Scientist: The target is a GFO/IDH/MocA-like oxidoreductase domain-containing protein from Micrococcales.

Target sequence: MVLTVFQNRRWDADFLTLRKLVETGALGRVRTFESRFEWWMPDGFGSWKDEAPLSEAGGILHDLGAHLVDQALQLFGPVRDVHAELARHTHPEASDAEQDAFVSLLHENGVRSRLWMNGLAAQVGPRFHVLGSEAAYTKWGLDGQEPALDADTSPTDPAYGEEPRKDWGVLGNDGALAPVPAERGDYPAFYRELAACLRDGGPLPVDPADSVAALRIIEQIHGLN

Starting binder: SEEELLLQAFYMSHRLKKFADPEEKEEALPRFQKRLQKFFGVDEIRIRPADNGSFFIVVDPPD

Colleague: All the structures and effects on binding here come from computed models of the complex, not from measurements.

Scientist: What happens on changing the binder's phenylalanine 10 to tryptophan and isoleucine 57 to serine?

Colleague: That variant is predicted to destabilize the complex. In the parent sequence, Phe10 on the first helix sits among target residues including Leu149, Pro155, Tyr187 and Tyr191, while Ile57 on the second strand meets the target's Phe190 and Leu194. The variant cannot be placed reliably. Tryptophan may crowd its site, or serine may leave a hydrophobic patch uncovered.

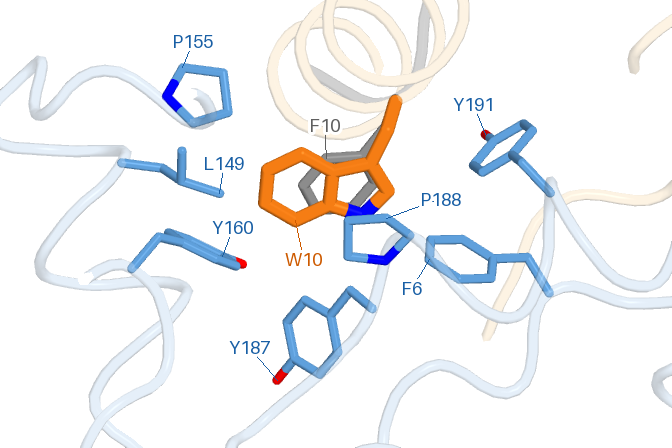
Phenylalanine 10 to tryptophan, with the old side chain gray, the new one orange, and target residues including Leu149, Tyr187 and Tyr191 blue. In every panel, a dashed line is a polar contact in that particular model; the discussion ignores those that don't recur across predictions.

Scientist: What about glutamate 3 to arginine with aspartate 51 to proline?

Colleague: Predicted stability is about the same, so the parent sequence stays. Glu3 has no consistent partner, and arginine only grazes the target's Thr156. Loop position 51 trades glancing contacts with the target's Lys49 and Ala57 for packing against Leu215, while binder Phe10 loses target Phe6.

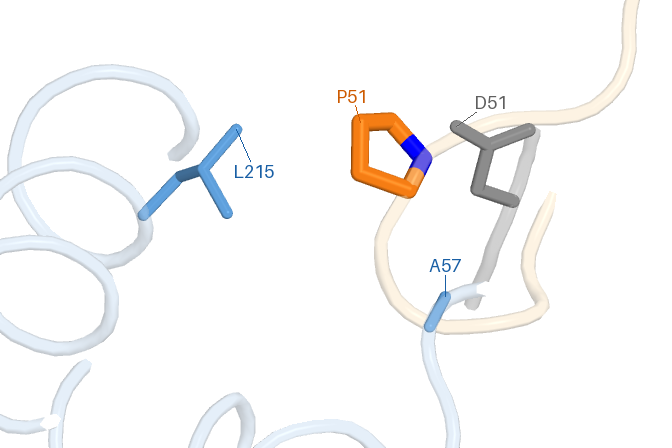
Aspartate 51 to proline, with the target's Ala57 and Leu215.

Scientist: And aspartate 21 to tyrosine with asparagine 52 to tyrosine?

Colleague: These loop changes are predicted to be roughly neutral and are not kept. Either residue at 21 rests against the target's Trp48. Tyr52 lies against the target's Ala66 and His67, where asparagine only skims the surface, but the closer contact brings no evident net benefit.

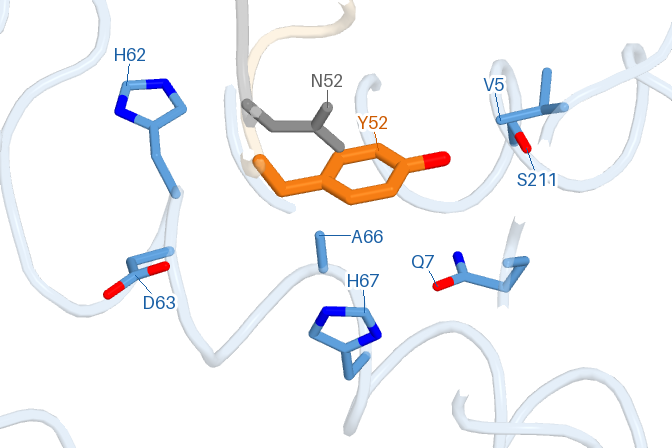
Asparagine 52 to tyrosine, with target residues including His62, Ala66 and His67.

Scientist: In the first helix, what about histidine 14 to valine and arginine 15 to alanine?

Colleague: The models predict destabilization. His14 lies against the target's Glu146 and Leu149 and hydrogen-bonds to Asp150, while Arg15 just reaches its Asp152. The variant's position is uncertain, but neither new side chain can hydrogen-bond, which plausibly suits this acidic patch poorly.

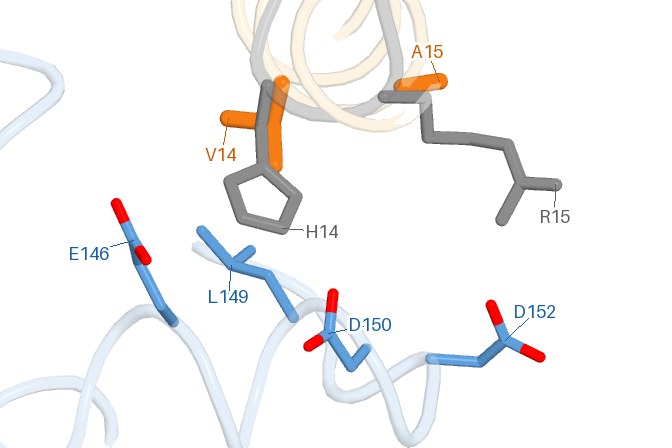
Histidine 14 to valine and arginine 15 to alanine, with the target's Glu146, Leu149, Asp150 and Asp152.

Scientist: How does phenylalanine 19 to arginine fare with valine 58 to leucine?

Colleague: The pair is predicted to stabilize the complex, and this variant becomes the parent sequence. On the strand, Leu58 keeps valine's contact with the target's Met1 and adds Leu3. Arg19, like the phenylalanine, only brushes the target, though its charge may suit the nearby target Asp150. Binder Lys17 and Lys18 also gain packing against the target's Asn8 and Asp150, respectively. Neither change can take the credit alone.

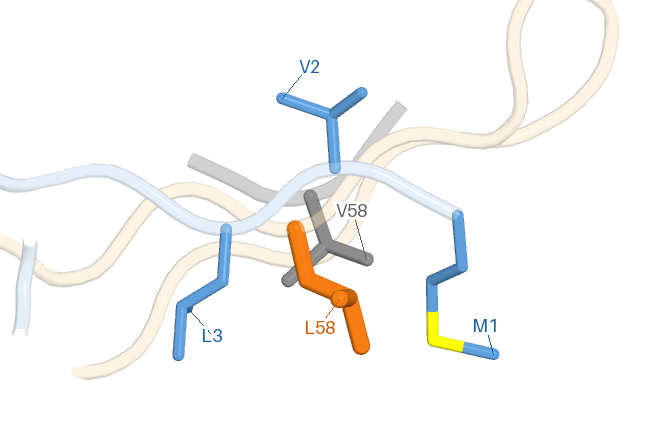
Valine 58 to leucine, with the target's Met1, Val2 and Leu3.

Scientist: What follows from aspartate 21 to glutamate and leucine 36 to glutamate?

Colleague: A large predicted destabilization, with no dependable binding arrangement. In the parent sequence, Asp21 touches the target's Trp48, and Leu36 on the second helix meets its Tyr191. Putting a charge into that hydrophobic contact could be costly, although the two changes are not separated.

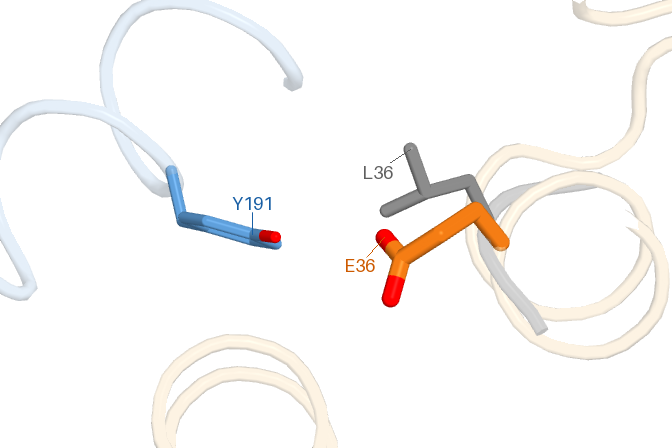
Leucine 36 to glutamate, with the target's Tyr191.

Scientist: And phenylalanine 10 to valine with phenylalanine 56 to tyrosine?

Colleague: Together they are predicted to stabilize the complex greatly, and both are carried forward. Val10 keeps the ring's target partners: Leu149, Pro155, Tyr187, Pro188 and Tyr191. On the strand, Tyr56 retains target Val5 but loses Leu3. Binder Ala9 now reaches target Tyr191, and binder Tyr11 hydrogen-bonds to the backbone of target Asp152. Perhaps the compact valine lets the helix settle closer, though Tyr56 may contribute too.

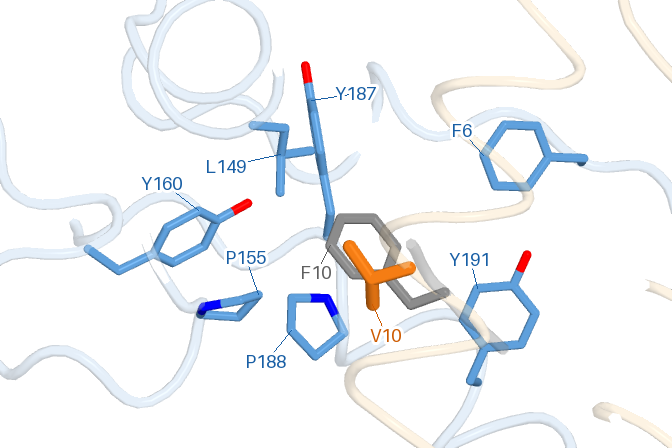
Phenylalanine 10 to valine, with target residues including Leu149, Pro155, Pro188 and Tyr191.

Scientist: What about leucine 6 to tyrosine and phenylalanine 55 to glycine?

Colleague: This variant is expected to destabilize the complex severely. On the first helix, Tyr6 keeps leucine's contacts with the target's Pro188, Tyr191 and Arg192 and adds Ala195. However, Gly55 loses both the packing and the backbone hydrogen bond that Phe55 makes with target Phe6. Glycine's flexibility may loosen the strand pairing.

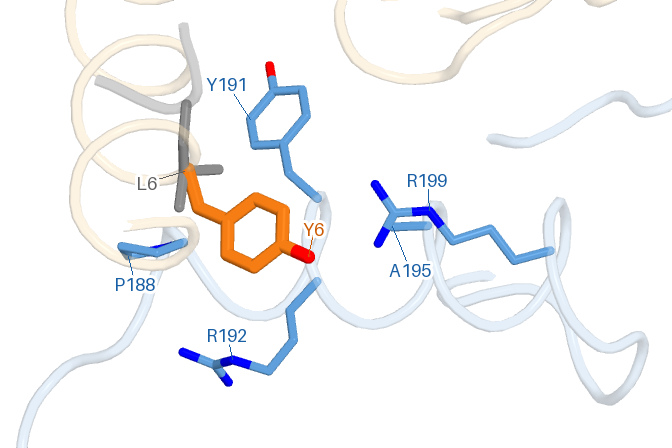
Leucine 6 to tyrosine, with target residues including Pro188, Tyr191, Arg192 and Ala195.

Scientist: Along that strand, what do isoleucine 57 to valine and leucine 58 to phenylalanine do?

Colleague: They are predicted to destabilize the complex. Val57 keeps the backbone hydrogen bond to target Thr4 but, being a carbon shorter, no longer reaches target Phe190. Phe58 meets the same target residues as leucine, Met1 and Leu3, so its bulk finds no new partner.

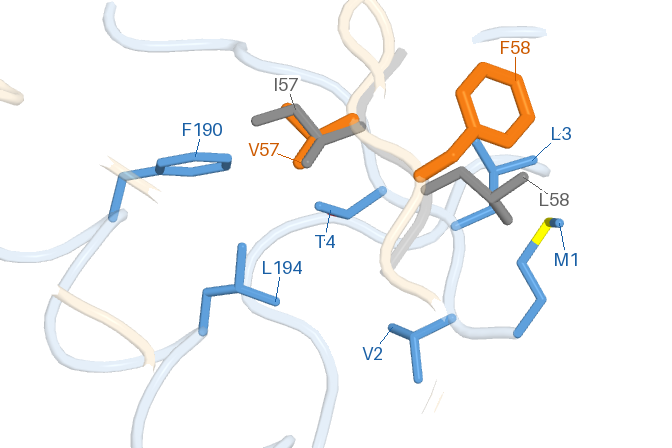
Isoleucine 57 to valine and leucine 58 to phenylalanine, with target residues including Met1, Leu3, Thr4 and Phe190.

Scientist: Suppose isoleucine 57 to valine comes with glutamate 3 to lysine instead?

Colleague: Then the predicted destabilization is large. Val57 again loses target Phe190, and Lys3 hardly reaches target Thr156, which glutamate rests against. The repeated loss suggests that isoleucine's reach matters, but the contacts don't clearly explain why this pair costs more.

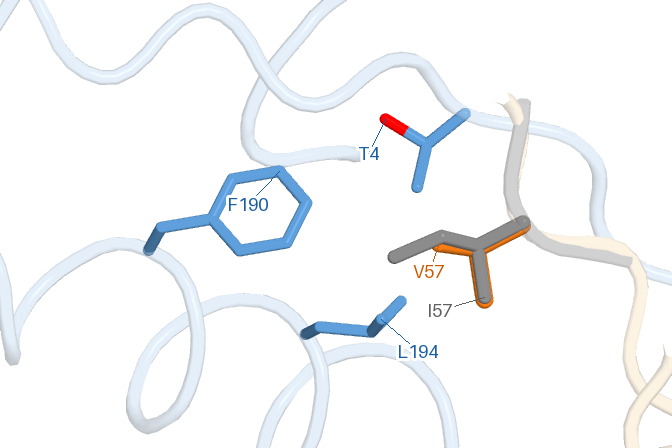
Isoleucine 57 to valine, with the target's Thr4, Phe190 and Leu194.

Scientist: And phenylalanine 55 to valine with leucine 58 to phenylalanine?

Colleague: The complex is strongly destabilized in the predictions. Val55 preserves the backbone bond to target Phe6 but stops packing against it, and binder Ser54 loses its hydrogen bond to that residue's backbone. Phe58 again keeps leucine's partners. Valine generally suits strands, so the missing ring may be the issue.

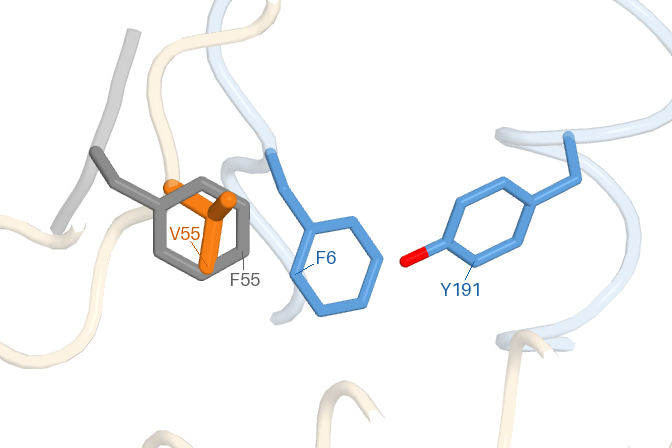
Phenylalanine 55 to valine, with the target's Phe6 and Tyr191.

Scientist: What about phenylalanine 55 to leucine, alongside glutamate 3 to alanine?

Colleague: That is also predicted to destabilize the complex greatly. Leu55 keeps both kinds of contact with target Phe6, so those alone don't explain it. Ala3 loses target Thr156, binder Lys17 loses its salt bridge to target Glu146, and binder Ala20 loses a backbone hydrogen bond to target Trp48. Phenylalanine's shape may help seat the whole binder.

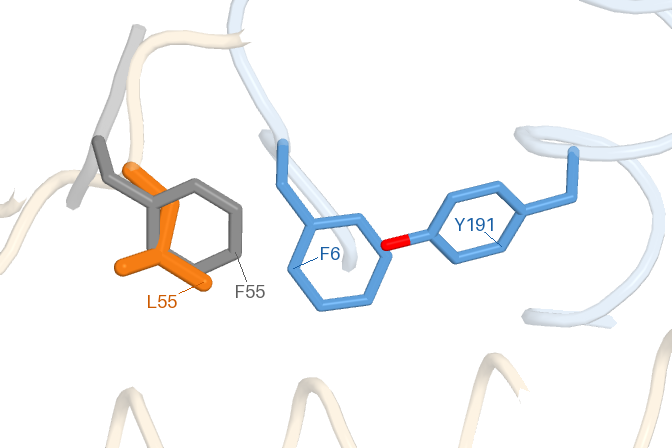
Phenylalanine 55 to leucine, with the target's Phe6 and Tyr191.

Scientist: How do leucine 7 to alanine and leucine 58 to alanine fare?

Colleague: They are predicted to stabilize the complex, giving a new parent sequence. On the first helix, Ala7 still touches target Pro155, while Ala58 keeps target Met1 and gives up Leu3. No added contact explains the gain, but neither site seems to need leucine's bulk.

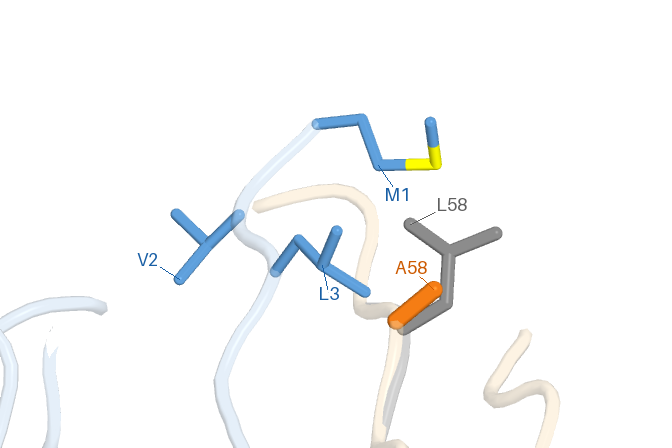
Leucine 58 to alanine, with the target's Met1, Val2 and Leu3.

Scientist: And phenylalanine 40 to leucine with phenylalanine 55 to valine?

Colleague: The predictions show a sharply destabilized complex. On the second helix, Leu40 retains phenylalanine's contacts with the target's Leu194, Ala195 and Leu198. Val55 once more loses its packing against target Phe6, and binder Ser54 loses its hydrogen bond. That recurrence points toward position 55, without clearing Leu40.

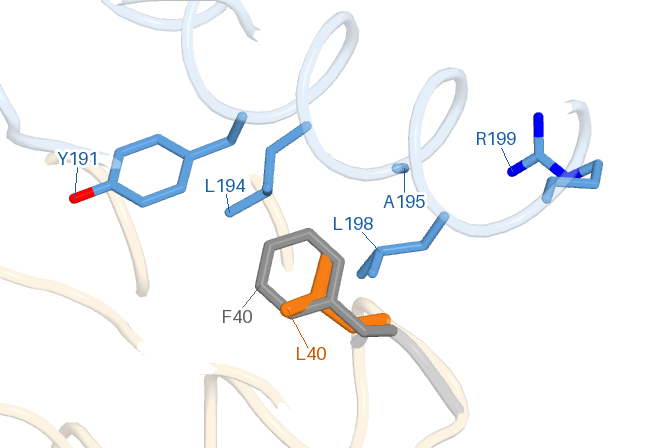
Phenylalanine 40 to leucine, with target residues including Leu194, Ala195 and Leu198.

Scientist: What about aspartate 51 to proline with asparagine 52 to aspartate?

Colleague: Predicted stability is essentially unchanged, and the parent sequence stays. Pro51 swaps faint contacts for packing against target Leu215, and Asp52 keeps target Ala66 while adding a hydrogen bond to Gln7. Losing the binder's Lys17 salt bridge and Ser54 hydrogen bond may offset those gains.

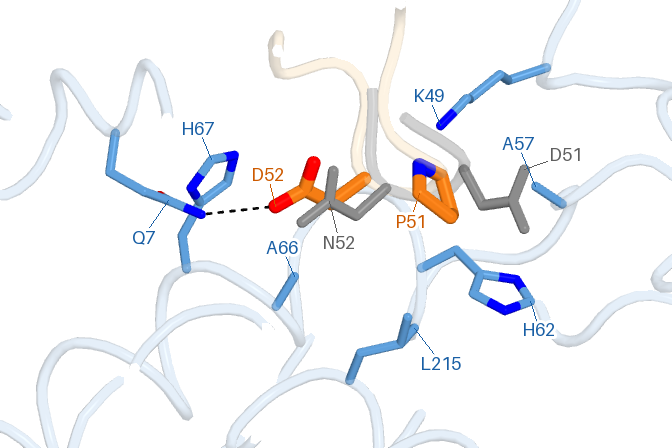
Asparagine 52 to aspartate and aspartate 51 to proline, with target residues including Gln7, Ala66 and Leu215.

Scientist: Which sequence comes out best overall?

Colleague: The one carrying Ala7, Val10, Arg19, Tyr56 and Ala58. It is predicted to form a far more stable complex than the starting binder, and its interface is modelled with confidence.

Final binder: SEEELLAQAVYMSHRLKKRADPEEKEEALPRFQKRLQKFFGVDEIRIRPADNGSFYIAVDPPD

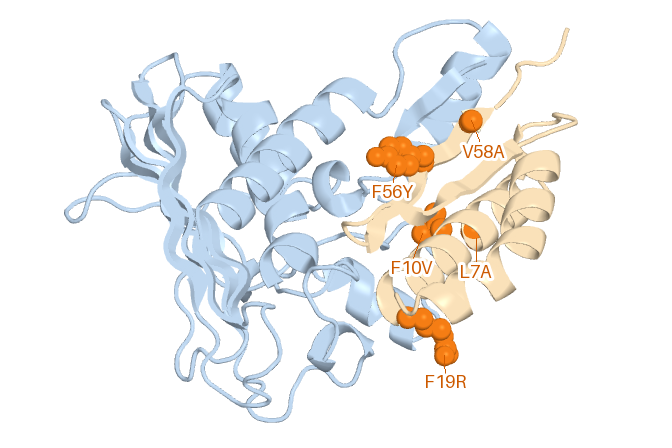
The whole final complex, with the target pale blue, the binder pale orange, and side chains that differ from the start as orange spheres.

Scientist: So what does this target want from a binder?

Colleague: The predictions favor a strand paired with the target's N-terminal strand, through backbone bonds from binder positions 55, 57 and 59 to target Phe6, Thr4 and Val2. Phenylalanine appears best at 55 and isoleucine at 57, since every variant replacing either is predicted to be less stable. Alanine suffices at 58.

On the first helix, they favor compact hydrophobic residues at 7 and 10, against the target's Pro155 and its surroundings. Beside these, binder Tyr11, His14, Lys17 and Lys18 supply hydrogen bonds and positive charge to the target's acidic stretch of Glu146, Asp150 and Asp152. Binder Leu6, Leu36, Phe39 and Phe40 give hydrophobic cover to the target helix around Tyr191 and Leu194.

Because the changes come in pairs, individual preferences remain inferences. Still, the predictions argue against shrinking 55 or 57, enlarging 10, charging 36, or removing the polar side chains at 14 and 15, and they show little reward for extra loop contacts at 51 and 52.